# Side-chain changes in a nanobody against a DUF6894 protein

The target is a DUF6894 domain-containing protein from Sphingomonas.

Target sequence: MARYFFHLNQCGSVTADLEGLDLPDLSAGRETAITAARDVMCGELLNGALCLGCHIDIADAKGHVLLTVRFIDAVHVTGL

Starting nanobody sequence: EVQLVESGGGLVQAGGSLRLSCVASGIIRGFFFRAWYRQPPGNERDWVATILAGVTNYADSVKGRFTVSRDNAKNTLYLQMNSLEPEDTATYYCWDNRQKIWGQGTLVTVSS

Predicted structure:
Amino acid sequence: MARYFFHLNQCGSVTADLEGLDLPDLSAGRETAITAARDVMCGELLNGALCLGCHIDIADAKGHVLLTVRFIDAVHVTGL
Amino acid sequence: EVQLVESGGGLVQAGGSLRLSCVASGIIRGFFFRAWYRQPPGNERDWVATILAGVTNYADSVKGRFTVSRDNAKNTLYLQMNSLEPEDTATYYCWDNRQKIWGQGTLVTVSS
Repeated sequence: MARYFFHLNQCGSVTADLEGLDLPDLSAGRETAITAARDVMCGELLNGALCLGCHIDIADAKGHVLLTVRFIDAVHVTGL
Repeated sequence: EVQLVESGGGLVQAGGSLRLSCVASGIIRGFFFRAWYRQPPGNERDWVATILAGVTNYADSVKGRFTVSRDNAKNTLYLQMNSLEPEDTATYYCWDNRQKIWGQGTLVTVSS
């Protein structure tokens, strides 16, 4: 168990996670960030927008970014 | 503009249960981070619980008694409060970290 912090970056606008989540490992953190990215994208799509250049940074309690999950990596885009 | 509205507060006996609701109104956007906070009378606002991507985290004082859930179709966050104690008396607030907005609060009073 470790505490991970999930910071949403939308074209330079940062939504910081001050509370964090207790998760078993970074792999669980990655899956959480993928789900969170998809949640954000679903809401934006209902308003006719999609930003694939956004990302979520997974940080430790000291503020070190351990992993970055890009929105484009959370989905499979086809039909282009 | 998005607005958060809490409801479900009231007077309850110790040992009782209440369910609070937080409804987001306005243009629907996916939320990233939502939380419940509470402010006991004469004290500062304390964190209660968080939900992010279906993962929940709780303050030690409420763990095992309180449960957060969400209904995305209704854009609603719930706080189920069981085994209520007089020290749970507070105004409960919903917080959306992405929108940087608070609800107006709903008062919970637990009598002994």

Every structure and binding outcome here comes from computation, not measurement.

## 1. Ala53 to His

Carrying Ala53 to His, the binder is predicted to interact more weakly with the target than the starting design, which serves as the baseline. Binder Ala53 (numbered sequentially along the chain) lies in CDR2, against the target's helical Thr32, Thr35 and Ala36. The mutant cannot be placed reliably, so crowding by the imidazole ring is only an inference. Alanine stays.

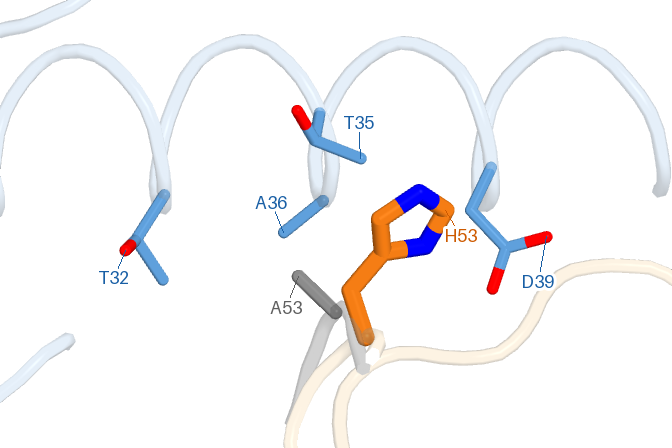
Binder Ala53 to His, with the old side chain gray, the new one orange, and target Thr32, Thr35, Ala36 and Asp39 blue. Dashes in these pictures mark polar contacts in a single prediction; the description keeps to bonds found in a majority of the models.

## 2. Gly30 to Tyr

As a result of Gly30 to Tyr, predicted affinity decreases sharply. This CDR1 glycine grazes target Asp39, Val40, Gly43 and Glu44. The mutant's position is uncertain, but the site may lack room for a ring, or the loop may need glycine's backbone freedom. The mutation is dropped.

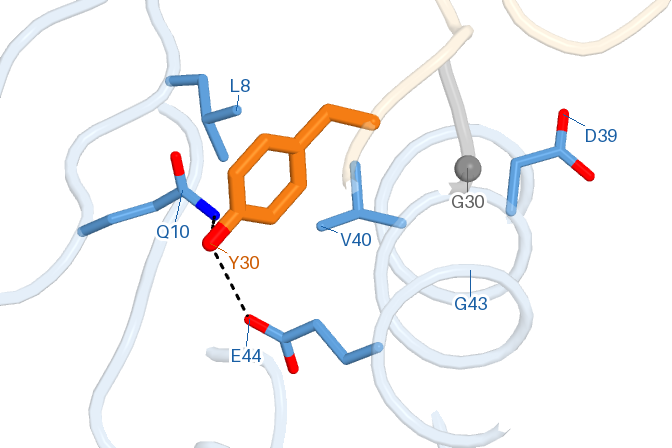
Binder Gly30 to Tyr, with target Asp39, Val40, Gly43 and Glu44.

## 3. Thr50 to Val and Arg98 to Met

Introducing Thr50 to Val and Arg98 to Met within the binding region is predicted to strongly disfavor binding. In the baseline, CDR2 Thr50 brushes target Glu19 and Leu21, while CDR3 Arg98 hydrogen-bonds to target Gln10 and forms a salt bridge with target Glu44. Both mutations remove polar groups, but they arrive together and yield no dependable structure, so neither can be singled out. Both are discarded.

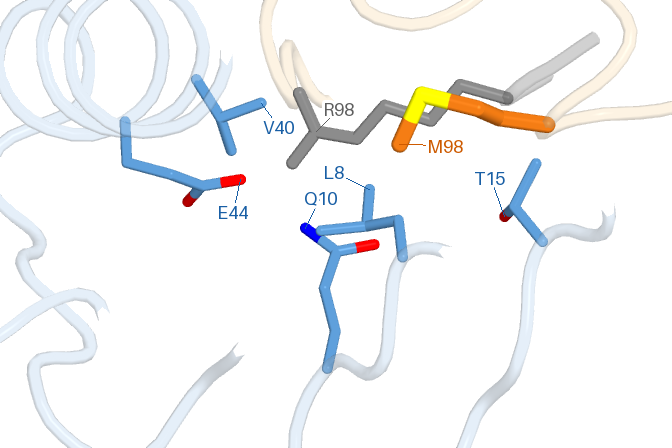
Binder Arg98 to Met, with target Leu8, Gln10 and Glu44.

## 4. Leu52 to Gly and Val55 to Ile

Much weaker binding is computed for Leu52 to Gly with Val55 to Ile. Both original CDR2 residues rest on target Leu21, and the binder's leucine also meets target Phe6. Stripping away that hydrophobic side chain is a plausible cause, although the mutant's arrangement is unresolved and the larger isoleucine may contribute. The baseline stands.

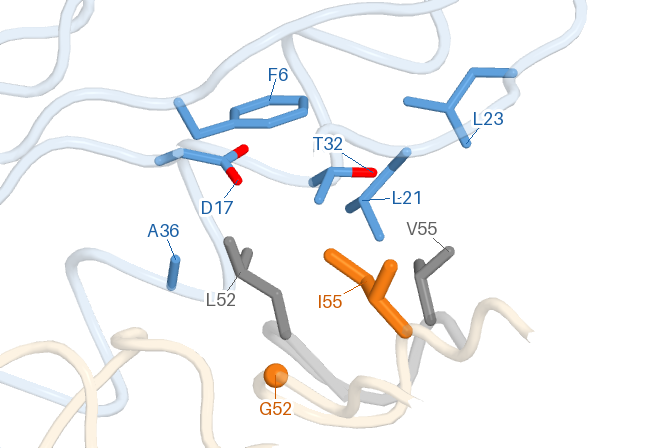
Binder Leu52 to Gly and Val55 to Ile, laid onto the earlier design's pose, with target Phe6 and Leu21.

## 5. Leu52 to Tyr

Carrying Leu52 to Tyr, the binder forms a far weaker predicted interaction than the baseline does. No trustworthy placement emerges, but the nonpolar surface of target Phe6 and Leu21 may accommodate a branched aliphatic chain better than a long, rigid phenol. Leucine is retained.

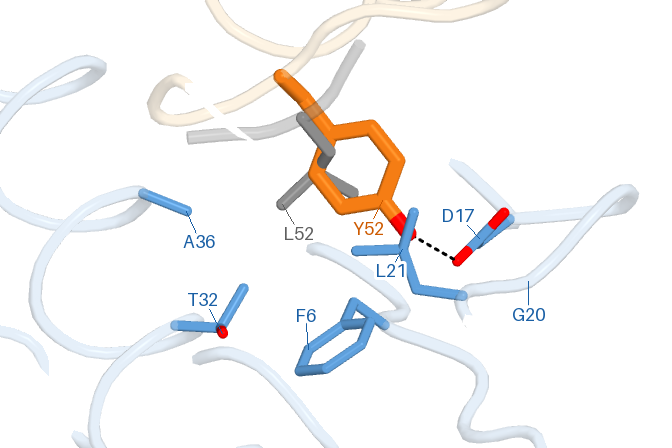
Binder Leu52 to Tyr, with target Phe6, Asp17 and Leu21.

## 6. Arg98 to Glu

As a result of Arg98 to Glu, modelled affinity decreases. The mutation reverses the charge that pairs with target Glu44. Repulsion between carboxylates is a reasonable inference, though the new contacts cannot be established. The mutant is set aside.

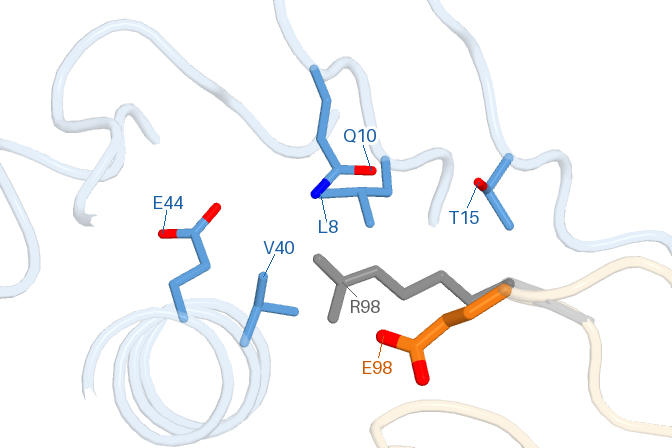
Binder Arg98 to Glu, with target Gln10 and Glu44.

## 7. Arg98 to Leu

Arg98 to Leu within the binder's CDR3 favors predicted binding. The hydrogen bond to target Gln10 and the salt bridge to target Glu44 give way to glancing contact with target Leu8, Gln10 and Thr15. These contacts alone do not explain the gain. Burying a charge of either sign may be costly here, although uncharged methionine does not rescue the earlier double mutant. This mutant becomes the baseline.

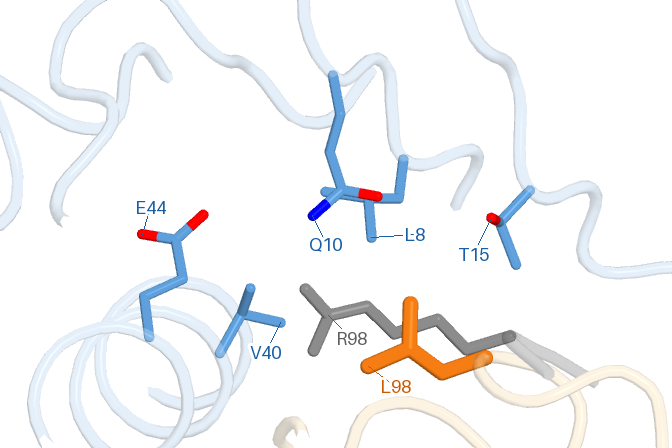
Binder Arg98 to Leu, with target Leu8, Gln10, Thr15 and Glu44.

## 8. Ala53 to Arg

For Ala53 to Arg, computation gives much weaker binding. Arginine hydrogen-bonds to target Thr35 and forms a salt bridge with target Asp39, but gives up alanine's contact with target Thr32. Binder Leu52 now meets the helix, while binder Phe32 loses target Val40. The long side chain seems to disturb the surrounding fit at a cost its polar bonds cannot repay. It is not kept.

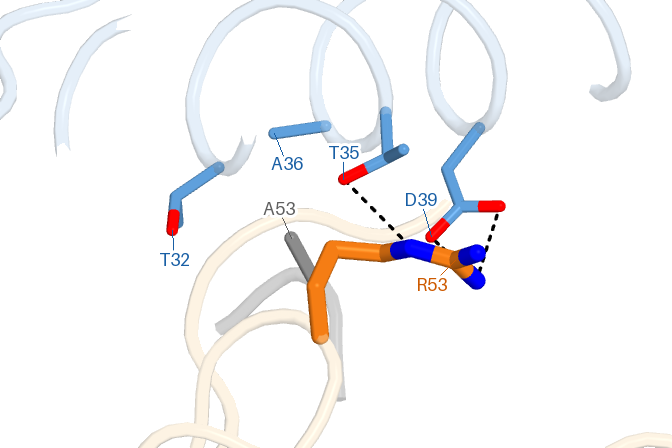
Binder Ala53 to Arg, with target Thr32, Thr35, Ala36 and Asp39.

## 9. Phe33 to Lys

Carrying Phe33 to Lys, the binder is expected to engage the target more strongly than the baseline does. The CDR1 phenylalanine lies against target Asp17, whereas lysine forms salt bridges with both Asp17 and Glu19 of that loop. Complementing the acidic patch appears to outweigh the packing lost between binder Asn57 and target Leu21, and between binder Asn97 and target Thr15. Lys33 joins Leu98 in the baseline.

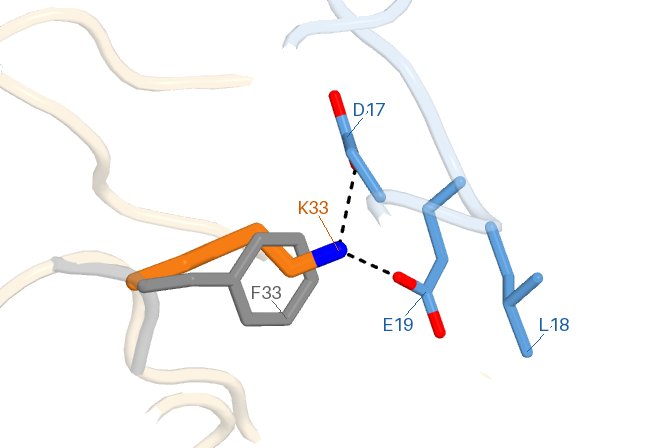
Binder Phe33 to Lys, with target Asp17, Leu18 and Glu19.

## 10. Phe31 to Lys and Ala53 to Asn

As a result of Phe31 to Lys and Ala53 to Asn, computed affinity falls steeply. The new CDR1 lysine leans on target Asp39, which phenylalanine only skims, and asparagine hydrogen-bonds to the backbone of target Thr32. However, binder Ile28 loses its backbone hydrogen bond to target Asn47, and binder Phe32 parts from target Phe6 and Thr15. Loosening of CDR1 may explain the result, with either mutation or both responsible. Neither is retained.

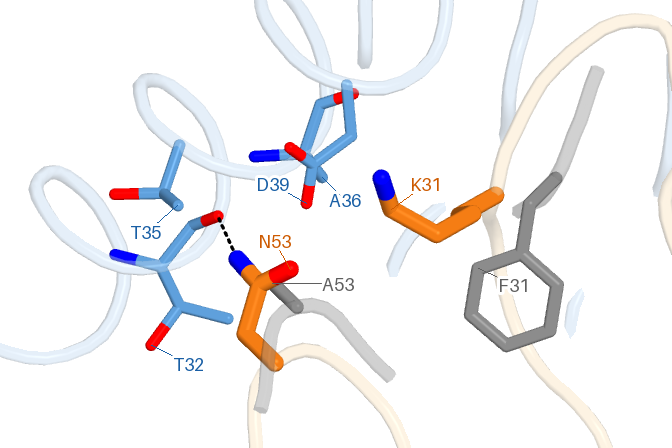
Binder Phe31 to Lys and Ala53 to Asn, with target Thr32, Thr35, Ala36 and Asp39.

## 11. Asn57 to Asp and Asn97 to Ala

Together, Asn57 to Asp and Asn97 to Ala within the binding region favor binding in the prediction. In CDR2, aspartate replaces marginal contacts with a salt bridge to target Arg3 and a hydrogen bond to the backbone of target Asp22, despite that residue's nearby negative charge. In CDR3, alanine gives up a hydrogen bond to the backbone of target Ala16 and just reaches target Thr15. The new charge pair may help, but neither mutation is tested alone. Both enter the baseline.

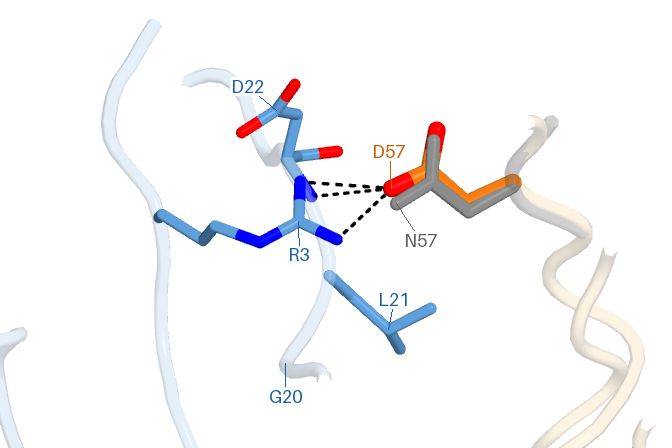
Binder Asn57 to Asp, with target Arg3, Gly20, Leu21 and Asp22.

## 12. Val55 to Thr

Weaker binding is computed for Val55 to Thr. Both side chains sit against target Leu21, so the contacts reveal no cause. Threonine has nearly the shape of valine but trades a methyl for a hydroxyl, presumably a poorer partner for leucine. Valine stays.

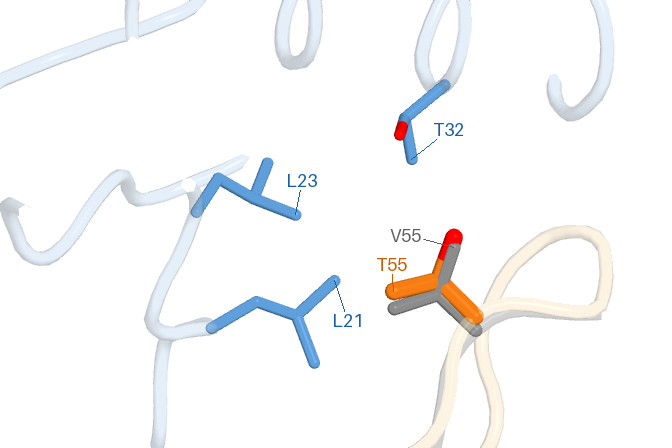
Binder Val55 to Thr, with target Leu21, Leu23 and Thr32.

## 13. Ala53 to Tyr

Carrying Ala53 to Tyr, the binder forms a modelled interaction far weaker than the baseline's. Tyrosine lies on target Thr35 and Asp39, abandoning target Thr32 and Ala36. Binder Val55 gains contact with target Leu23 and Thr32, and framework Arg70 pairs with target Asp39, but these additions apparently cannot replace alanine's close fit against the helix. The baseline is unchanged.

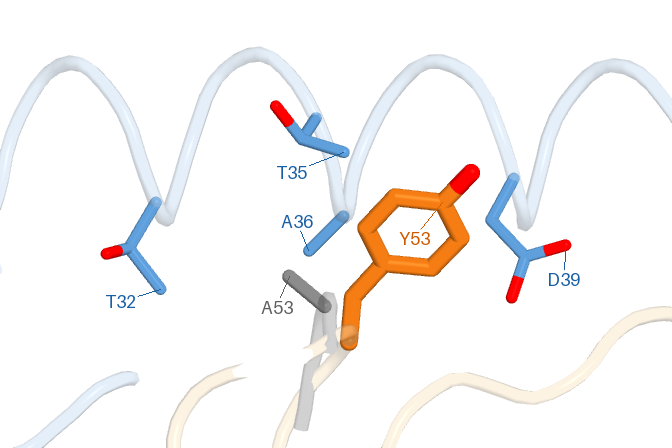
Binder Ala53 to Tyr, with target Thr32, Thr35, Ala36 and Asp39.

## 14. Leu52 to Phe

As a result of Leu52 to Phe, predicted affinity decreases greatly. The ring keeps target Phe6 but leaves target Leu21 for the helical Thr32 and Ala36, while binder Asp57 settles against that leucine. Since tyrosine also fares badly here, shape seems to matter beyond hydrophobicity. The mutation is dropped.

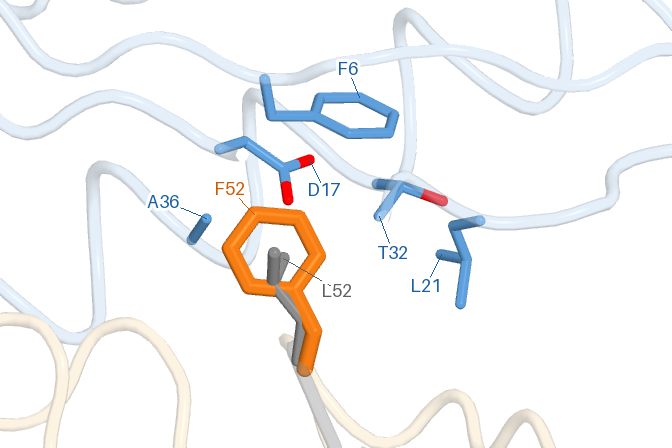
Binder Leu52 to Phe, with target Phe6, Leu21, Thr32 and Ala36.

## 15. Leu52 to Ile and Gly54 to Asp

Leu52 to Ile and Gly54 to Asp within the binder's CDR2 have a roughly neutral influence on predicted binding. Isoleucine preserves the contacts with target Phe6 and Leu21, and position 54 has no lasting target partner before or after, which may explain the tolerance. Binder Phe31 gains contact with target Asp39 and a backbone hydrogen bond to target Val40, while binder Val55 takes over from Ala53 against target Thr32. Neither mutation is carried forward.

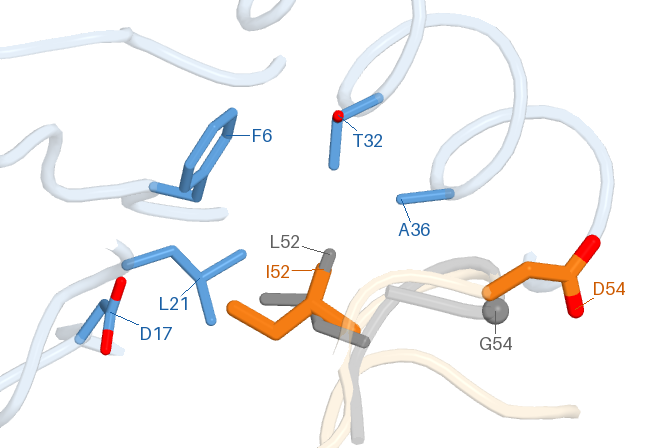
Binder Leu52 to Ile and Gly54 to Asp, with target Phe6, Leu21 and Thr32.

## 16. Ala53 to Gln

For Ala53 to Gln, computation gives weaker binding. Glutamine hydrogen-bonds to target Asp39 but no longer touches target Thr32. Although binder Phe31, Val55 and Leu98 gain contacts, binder Phe32 loses target Thr15 and Val40. Extra bulk at position 53 again appears to unsettle the fit, and alanine remains.

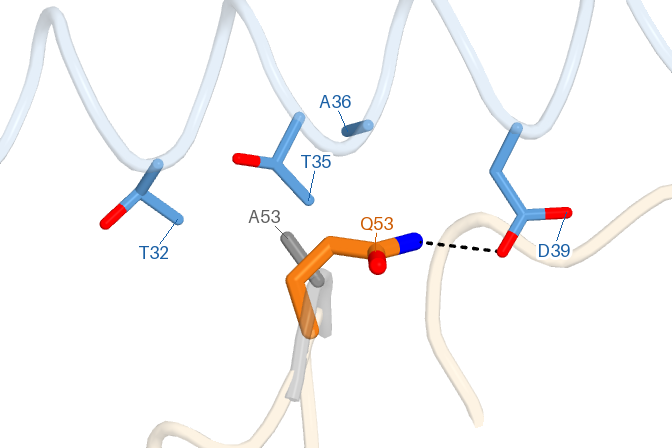
Binder Ala53 to Gln, with target Thr32, Thr35, Ala36 and Asp39.

## 17. Thr50 to Met

Carrying Thr50 to Met, the binder is predicted to hold the target more weakly than the baseline does. Either side chain rests on target Leu21, and the mutant adds a hydrogen bond from binder Lys100 to target Thr15, so the contacts leave the decline unexplained. Threonine is kept.

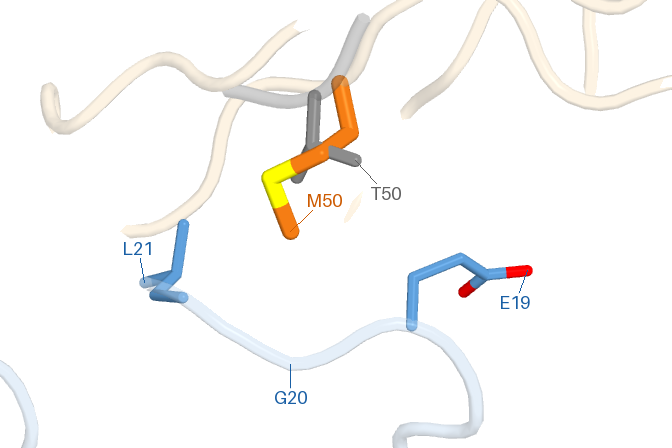
Binder Thr50 to Met, with target Glu19, Gly20 and Leu21.

## The resulting design and the target's preferences

The best design carries Phe33 to Lys, Asn57 to Asp, Asn97 to Ala and Arg98 to Leu. It is predicted to bind far better than the starting nanobody, through a confidently modelled interface.

Final sequence: EVQLVESGGGLVQAGGSLRLSCVASGIIRGFFKRAWYRQPPGNERDWVATILAGVTDYADSVKGRFTVSRDNAKNTLYLQMNSLEPEDTATYYCWDALQKIWGQGTLVTVSS

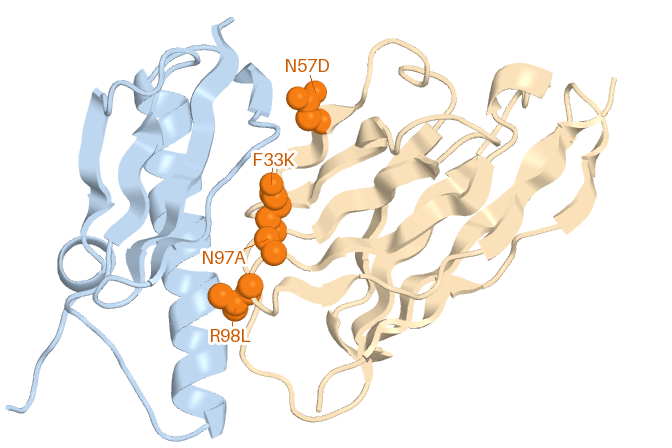
The whole final complex, with the target pale blue, the binder pale orange and the side chains that differ from the start as orange spheres.

The predictions favor a closely fitted nonpolar center. Binder Phe32, never itself varied, lies against target Phe6, Leu8, Thr15, Ala36, Val40 and Ile56. Binder position 52 suits leucine, and apparently isoleucine, spanning target Phe6 and Leu21. Beside it, Val55 is preferred to threonine and Thr50 to methionine. Binder position 53 favors a small side chain against the helix, with alanine outperforming every larger residue tried.

Around this center, the predictions favor complementary charges. Binder Lys33 pairs with target Asp17 and Glu19, and framework Tyr37 and Trp47 also engage that glutamate. Binder Asp57 meets target Arg3, though its benefit is seen only alongside binder Ala97. Not every salt bridge is worth keeping, since binder position 98 does better with leucine than with arginine or glutamate.

The changes to avoid in the binder, on these predictions, are a bulky ring at position 30, aromatic residues and probably glycine at 52, and enlargement at 53, even when it offers a new hydrogen bond or salt bridge.